The starting design is an antibody Fv modelled against an RNA-binding protein from Methanopyri, annotated as containing a KH domain and possibly ribosomal. Residues are numbered sequentially along each chain shown, without an antibody numbering scheme. All structures and binding effects are model predictions, and experiments might show something different.

Target sequence: MTQVKRLSGKERRALRARAVLLDPVVRIGKKGLTSGVIQEVDRQLEERGLIKVRFERNILRRYDRKELAEELARKVNAELIDVRGRTAVLFRPREGWRRFHGLSR

Starting design: VH: QVQLQESGPGLVAPSQSLSITCTVSGFSLTSKSVNWVRQPPGKGLEWLGMISILGSTSYNSALKSRLSISKDNSKSQVFLKMNSLHTDDTARYYCARGKGFLLDYWGQGTTLTVSS VL: DIVLTQSPASLSASVGETVTITCRASGNFYGFLAWYQQKQGKSPQLLVYYASNLADGVPSRFSGSGSGTQYSLKINSLQPEDFGSYYCQHQYKDLLTFGGGTKLEIK

Here is the predicted structure of the unmutated complex.
């Protein structure tokens, strides 16, 4: 019997390690989480599963980076893996996410 | 402490509009989203919509033509408007704080009765 | 649109029994599922998040499980305070959906 679980601490650490080398795929500026930004982040997550985004300084003057990252993760049904500096790392497993652990080999 | 409090008209005639205010304390509307949920007497929960920390909104697809959600960050208030009321809109209306996809704190709710 | 189907719609049980409530989704959403408890005359309260994690203060007699489109809430050794209604909830992108609810009554 297989029980559905969210990511373990070990799994999250593995994803954070993989994300260190990622370049941001989307930059988020003063216009915020526009429909265009959300659509592009969603597309990148569907293609890659694990992505990095970057917040520009102008939006961070008004909003906390962790709260923005959590809102973005909610809008794209992704798990927030890491928030560091002006970047956030998002993960969304494909259907059949059990193979997610095999990808970290 | 986190609190949410709904305030509404109580009784409204059919075809009129509903306005309900959710006043929040213990958190900022720039840090957490707010959701609206209703519950008809003796029935289940129905999500109506939400407003994000950035002011973007989303709505229940079946109701979206009649709904409008807005907020005033400086007053810590979130507003629900619903047009063209039916007697079927009679329900208890809640606001709830969003944390990710979760609704972690709820108001006590306010009852709306739609009747002639 | 995602449909959540809860079963049973109502359930009678005695204190000390173990019950299971199910929530079936029309699509696979990777454990982004929560359970809420609503006692008579009160607001709902978060009980379980991410399918299996207990919210703070929730007794260990509650457990959530499931994968894909099938999710369950199990309550071991029912206590008097456990009677009420239970709702599953899912979010897909910007849209939240509740299940129809399960009313748990004392036998």

VH lies along a target helix, with Lys32 forming a salt bridge to target Glu67 and Ile53 resting against target Glu67, Leu68 and Glu71. Beside them, VH Leu54 meets target Leu33, Tyr63 and Leu68. VL covers the end of the helix, where its Asp94 pairs with target Arg74 and Lys75, and extends over target Asn77, Ala78, Arg6 and Pro93. Each mutant is built on and compared with the best design so far, called the reference, which is initially this one.

For the VL Tyr92Leu mutant, the predicted affinity declines sharply. The CDR-L3 tyrosine only grazes target Asn77, and the mutant cannot be placed on the target with confidence. So small a contact does not explain the loss, although the aromatic ring may help to shape the loop.

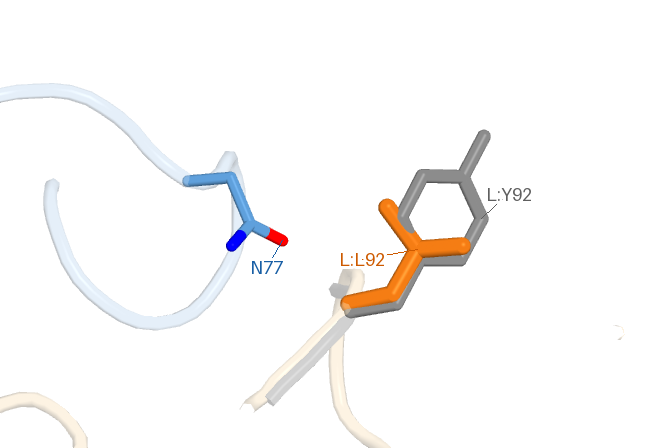
VL Tyr92Leu near target Asn77, with the mutant laid onto the earlier design's pose (old side chain gray, new one orange, target residues blue). Each close-up shows one of several predicted models, with close polar atoms joined by dashes; the text counts only contacts that most of the models share.

The binder with VL Ser52Gly is predicted to underperform the reference. This CDR-L2 serine makes only glancing contact with target Val4 and Lys5, and the glycine mutant has no reliable pose. Added backbone flexibility is a possible cause, but the contacts give no clear answer.

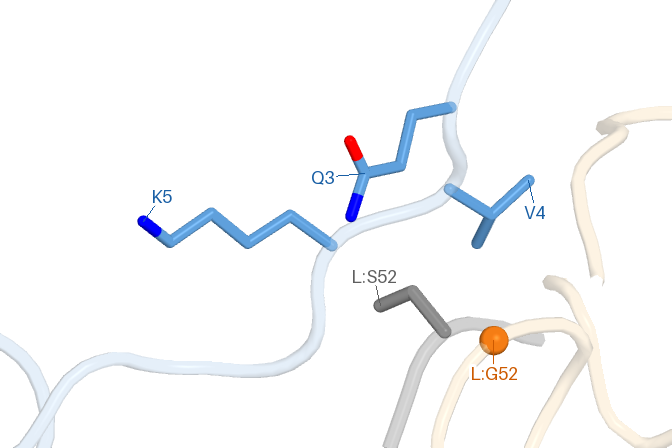
VL Ser52Gly with target Gln3, Val4 and Lys5.

For modelled binding, VH Leu54Ile is strongly detrimental. The leucine in CDR-H2 fits against the hydrophobic patch of target Leu33, Tyr63 and Leu68, whereas the mutant yields no dependable complex. Isoleucine is equally large but branches closer to the backbone, which suggests that shape matters here as well as hydrophobicity.

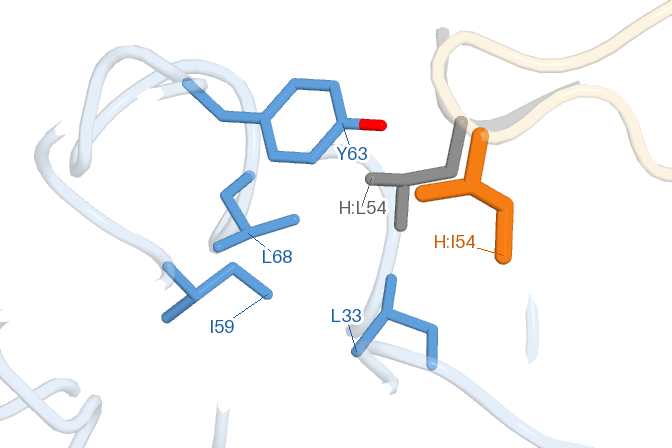
VH Leu54Ile with target Leu33, Ile59, Tyr63 and Leu68.

With VH Ser52Asp, the computed affinity improves greatly. The CDR-H2 serine scarcely reaches target Glu71, while the aspartate lies against it and forms a salt bridge with target Lys75, which loses its hydrogen bond to VH Ser56. The new charge pair apparently outweighs both that loss and the proximity of the like-charged Glu71. This mutant becomes the reference.

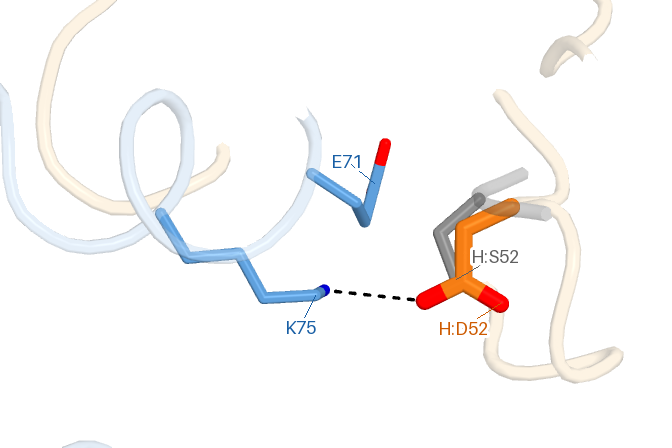
VH Ser52Asp with target Glu71 and Lys75.

The binder with VH Phe101Arg is expected to outbind the reference. Where the CDR-H3 phenylalanine merely brushes target Arg74, the arginine lies along it and hydrogen-bonds to the backbone of target Ala73 and Ala78. Carbonyl oxygens near the end of a helix are good partners for a guanidinium group, which probably explains the gain. Some contacts disappear, including the hydrogen bond from VL Gln91 to the backbone of target Arg74. Arg101 is carried forward alongside Asp52.

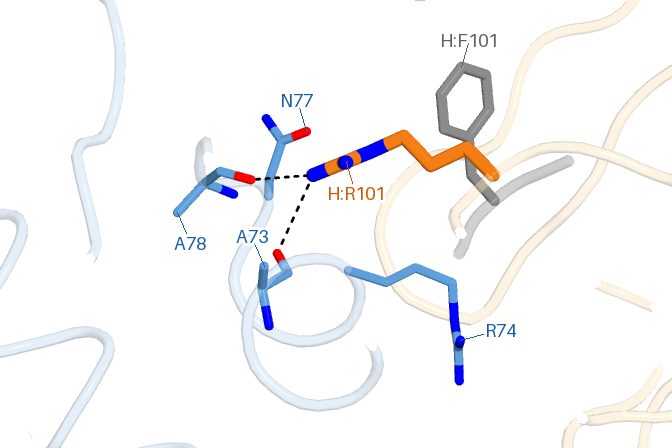
VH Phe101Arg with target Ala73, Arg74, Asn77 and Ala78.

For predicted binding, VL Asp94Tyr is highly detrimental. The CDR-L3 aspartate forms salt bridges with target Arg74 and Lys75, but the tyrosine only rests against Lys75. VH Ile53 also loses contact with target Glu71, and gains elsewhere, such as a hydrogen bond from VH Arg101 to target Asn77, do not compensate. This basic pair seems to need a negative partner.

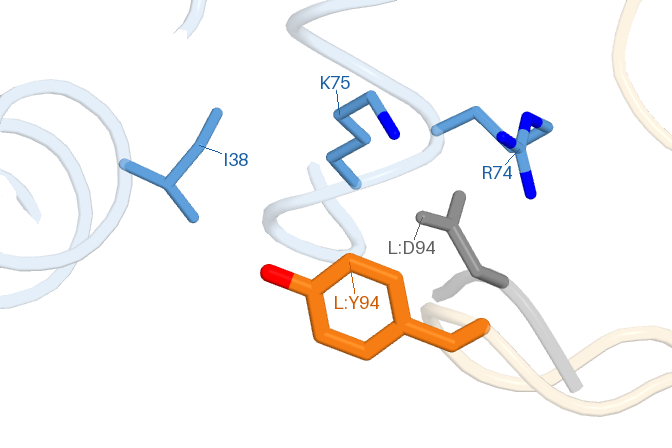
VL Asp94Tyr with target Ile38, Arg74 and Lys75.

For the mutant combining VH Leu54Met + VL Tyr30His + VL Phe32Pro + VL Asp94Ser, the modelled affinity falls steeply. VH Met54 retains target Leu33 and Tyr63 but exchanges Leu68 for Gly32. In CDR-L1, His30 trades the tyrosine's contact with target Val4 for a backbone hydrogen bond to target Asn77, and Pro32 loses the phenylalanine's contact with target Glu79. VL Ser94 offers a hydrogen bond to target Arg74 in place of the salt bridges. Losing that charge fits the Asp94Tyr result, but the decline cannot be assigned to any single mutation.

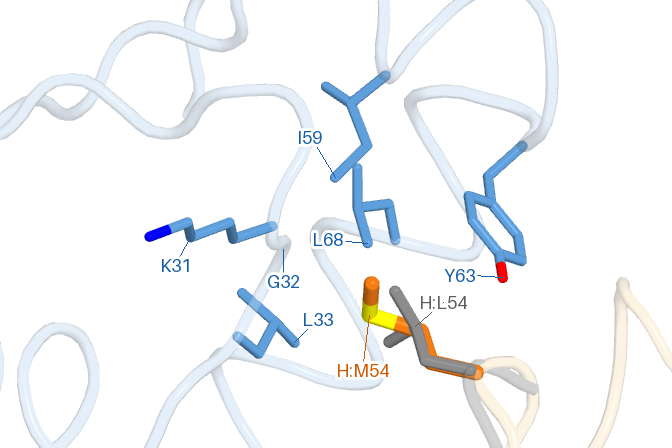
VH Leu54Met, from the combined mutant, with target residues including Gly32, Leu33, Tyr63 and Leu68.

The binder with VH Arg101Gly underperforms the reference in the prediction. Glycine gives up the hydrogen bonds to the backbone of target Ala73 and Ala78 and hardly meets target Arg74. Since both phenylalanine and glycine fare worse than arginine, a long side chain that donates hydrogen bonds appears to be what suits this position.

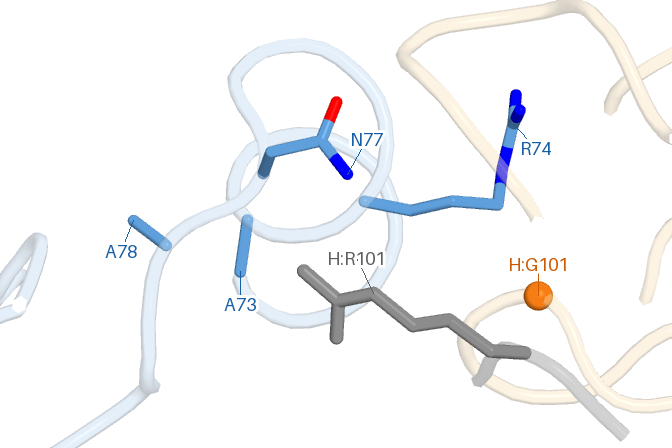
VH Arg101Gly with target Ala73, Arg74, Asn77 and Ala78.

For computed binding, VL Tyr30His alone is neutral. Histidine lies against target Val4 much as tyrosine does, so either ring seems adequate in this pose. The mutation is therefore unlikely to explain the earlier combined loss by itself. The reference keeps its tyrosine.

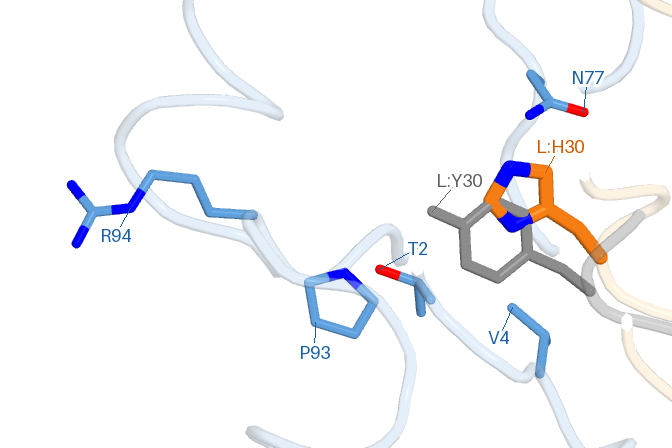
VL Tyr30His with target residues including Val4, Asn77 and Pro93.

For the VL Tyr50Arg mutant, the predicted affinity holds steady. The CDR-L2 tyrosine rests on target Arg6, whereas the arginine forms a salt bridge with target Glu79 and approaches the positive target Arg12. VL Tyr30 also gains a hydrogen bond to Glu79. The new attractions may be offset by repulsion and lost packing, and the mutation is not retained.

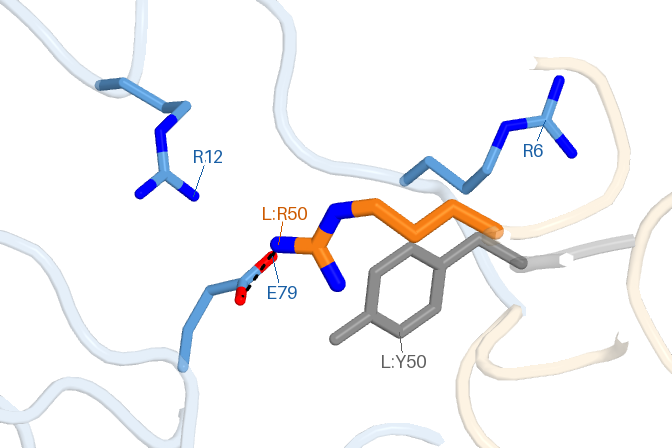
VL Tyr50Arg with target Arg6, Arg12 and Glu79.

The binder with VH Ser31Arg + VH Leu102Thr + VL Gly31Asp + VL Asn53Val is predicted to outbind the reference. In CDR-H1, the serine barely reaches target Glu67, but Arg31 lies against Glu67 and Asp64 and forms a salt bridge with the latter. VH position 102 has no stable target contact before or after. VL Asp31 and Val53, at positions previously without steady contact, lightly touch target Arg6, and Asp31 also grazes target Lys5. The pose shifts, and VL Tyr30 gains hydrogen bonds to target Glu79 and the backbone of target Lys5. An arginine suits the acidic start of the helix, but its contribution cannot be separated from the rest. All four mutations enter the reference.

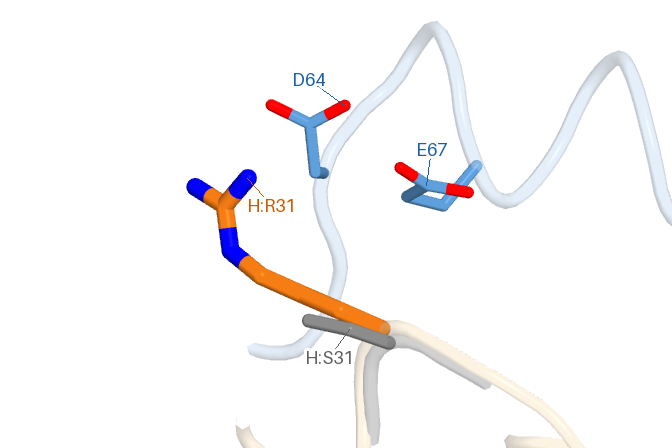
VH Ser31Arg, from the combined mutant, with target Asp64 and Glu67.

For modelled binding, VL Asn28Tyr is neutral. The CDR-L1 asparagine has no steady target partner, while the tyrosine reaches target Trp97, Arg98 and Leu103 and hydrogen-bonds to the backbone of Trp97. The contacts do not explain why this added surface brings no clear gain, and the reference is unchanged.

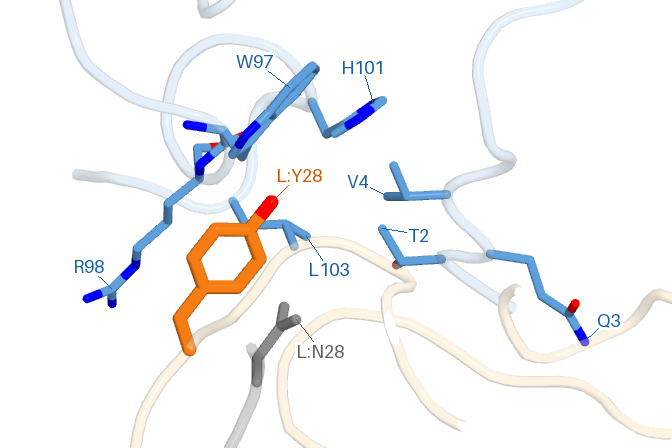
VL Asn28Tyr with target residues including Trp97, Arg98 and Leu103.

With VH Arg31Ser + VH Asp52Ser + VH Arg101Tyr + VL Asp31Ser, the expected affinity drops markedly. VH Ser31 still touches target Glu67 but loses the salt bridge to target Asp64. VH Ser52 hydrogen-bonds to target Glu71 instead of pairing with target Lys75, which returns to VH Ser56. VH Tyr101 stays against target Arg74 without the arginine's backbone hydrogen bonds. VL Ser31 only skims target Val4 and Lys5, and VL Tyr30 loses its hold on Lys5. The shares cannot be separated, but the result agrees with the earlier single mutants favoring VH Asp52 and Arg101.

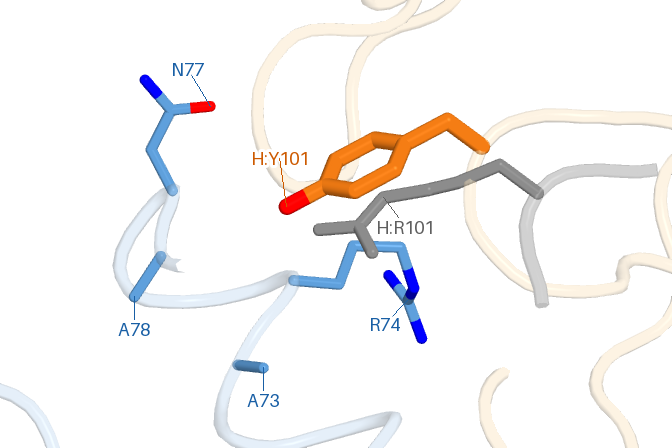
VH Arg101Tyr, from the combined mutant, with target Ala73, Arg74, Asn77 and Ala78.

The binder with VL Tyr92Trp is predicted to match the reference. The tyrosine by now rests against target Asn77, while tryptophan touches it only lightly, and VL Tyr30 loses its hydrogen bond to the backbone of target Lys5. Tolerance of tryptophan, set against the loss with leucine in the starting design, suggests that an aromatic ring matters more than this particular contact. Tyrosine is kept.

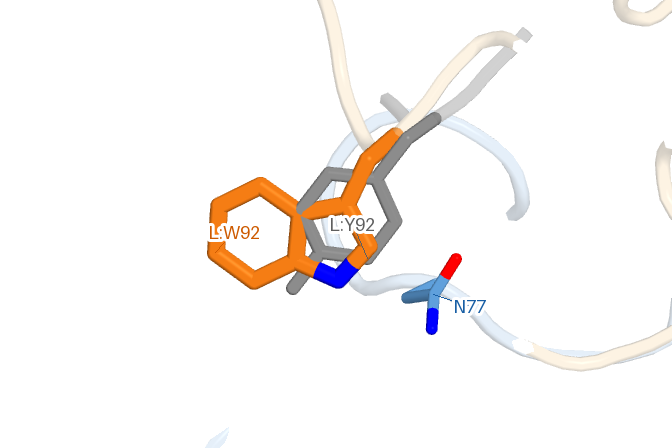
VL Tyr92Trp with target Asn77.

For computed binding, VH Leu54Ala is detrimental. Alanine only grazes target Tyr63 and no longer reaches target Leu33 or Leu68, and VL Tyr30 loses its links to target Lys5 and Glu79. Alanine is presumably too short for the patch, and together with the isoleucine result this points to a need for both the reach and the shape of leucine. The mutation is discarded.

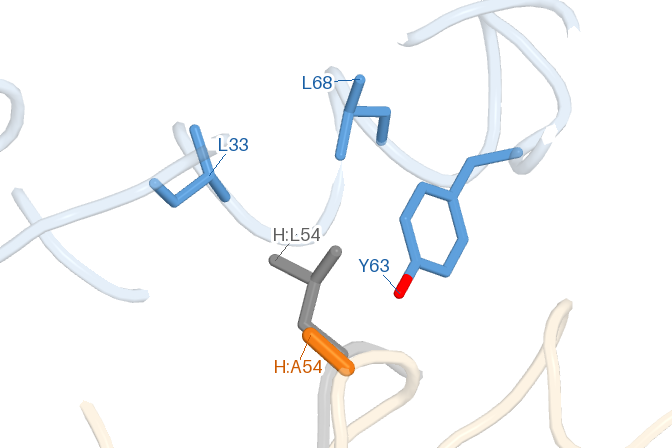
VH Leu54Ala with target Leu33, Tyr63 and Leu68.

The best design overall carries VH Ser31Arg + Ser52Asp + Phe101Arg + Leu102Thr and VL Gly31Asp + Asn53Val. Its interface is modelled with confidence, and it is predicted to bind far better than the starting design.

Final design: VH: QVQLQESGPGLVAPSQSLSITCTVSGFSLTRKSVNWVRQPPGKGLEWLGMIDILGSTSYNSALKSRLSISKDNSKSQVFLKMNSLHTDDTARYYCARGKGRTLDYWGQGTTLTVSS VL: DIVLTQSPASLSASVGETVTITCRASGNFYDFLAWYQQKQGKSPQLLVYYASVLADGVPSRFSGSGSGTQYSLKINSLQPEDFGSYYCQHQYKDLLTFGGGTKLEIK

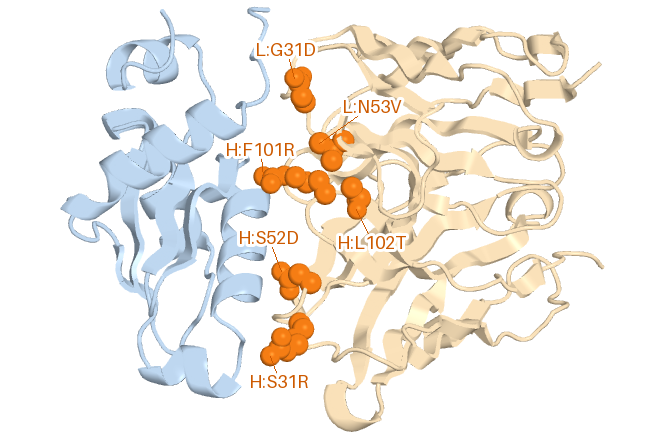
The whole final complex, with the target pale blue, the binder pale orange and the side chains that differ from the start shown as orange spheres.

Against this target, the predictions favor a binder that complements the charges along the helix. Aspartates at VH 52 and VL 94 meet its basic end, the first pairing with target Lys75 and the second with both Arg74 and Lys75. Arginine at VH 101 reaches the backbone of target Ala73 and Ala78, and leucine at VH 54 fits the patch of target Leu33, Tyr63 and Leu68. VH Arg31 and Lys32 face the acidic target Asp64 and Glu67, although Arg31 is supported only by combined mutants. VL 92 appears to need an aromatic ring, and VL 52 does better as serine than as glycine.

The changes to avoid, according to the predictions, are removing the charge at VH 52 or VL 94, losing the hydrogen bond donors at VH 101, and shortening or rebranching the leucine at VH 54. The mutations tried singly at VL 28, 30 and 50 leave predicted affinity about the same, so new contacts at these edges of the interface should not be assumed to help.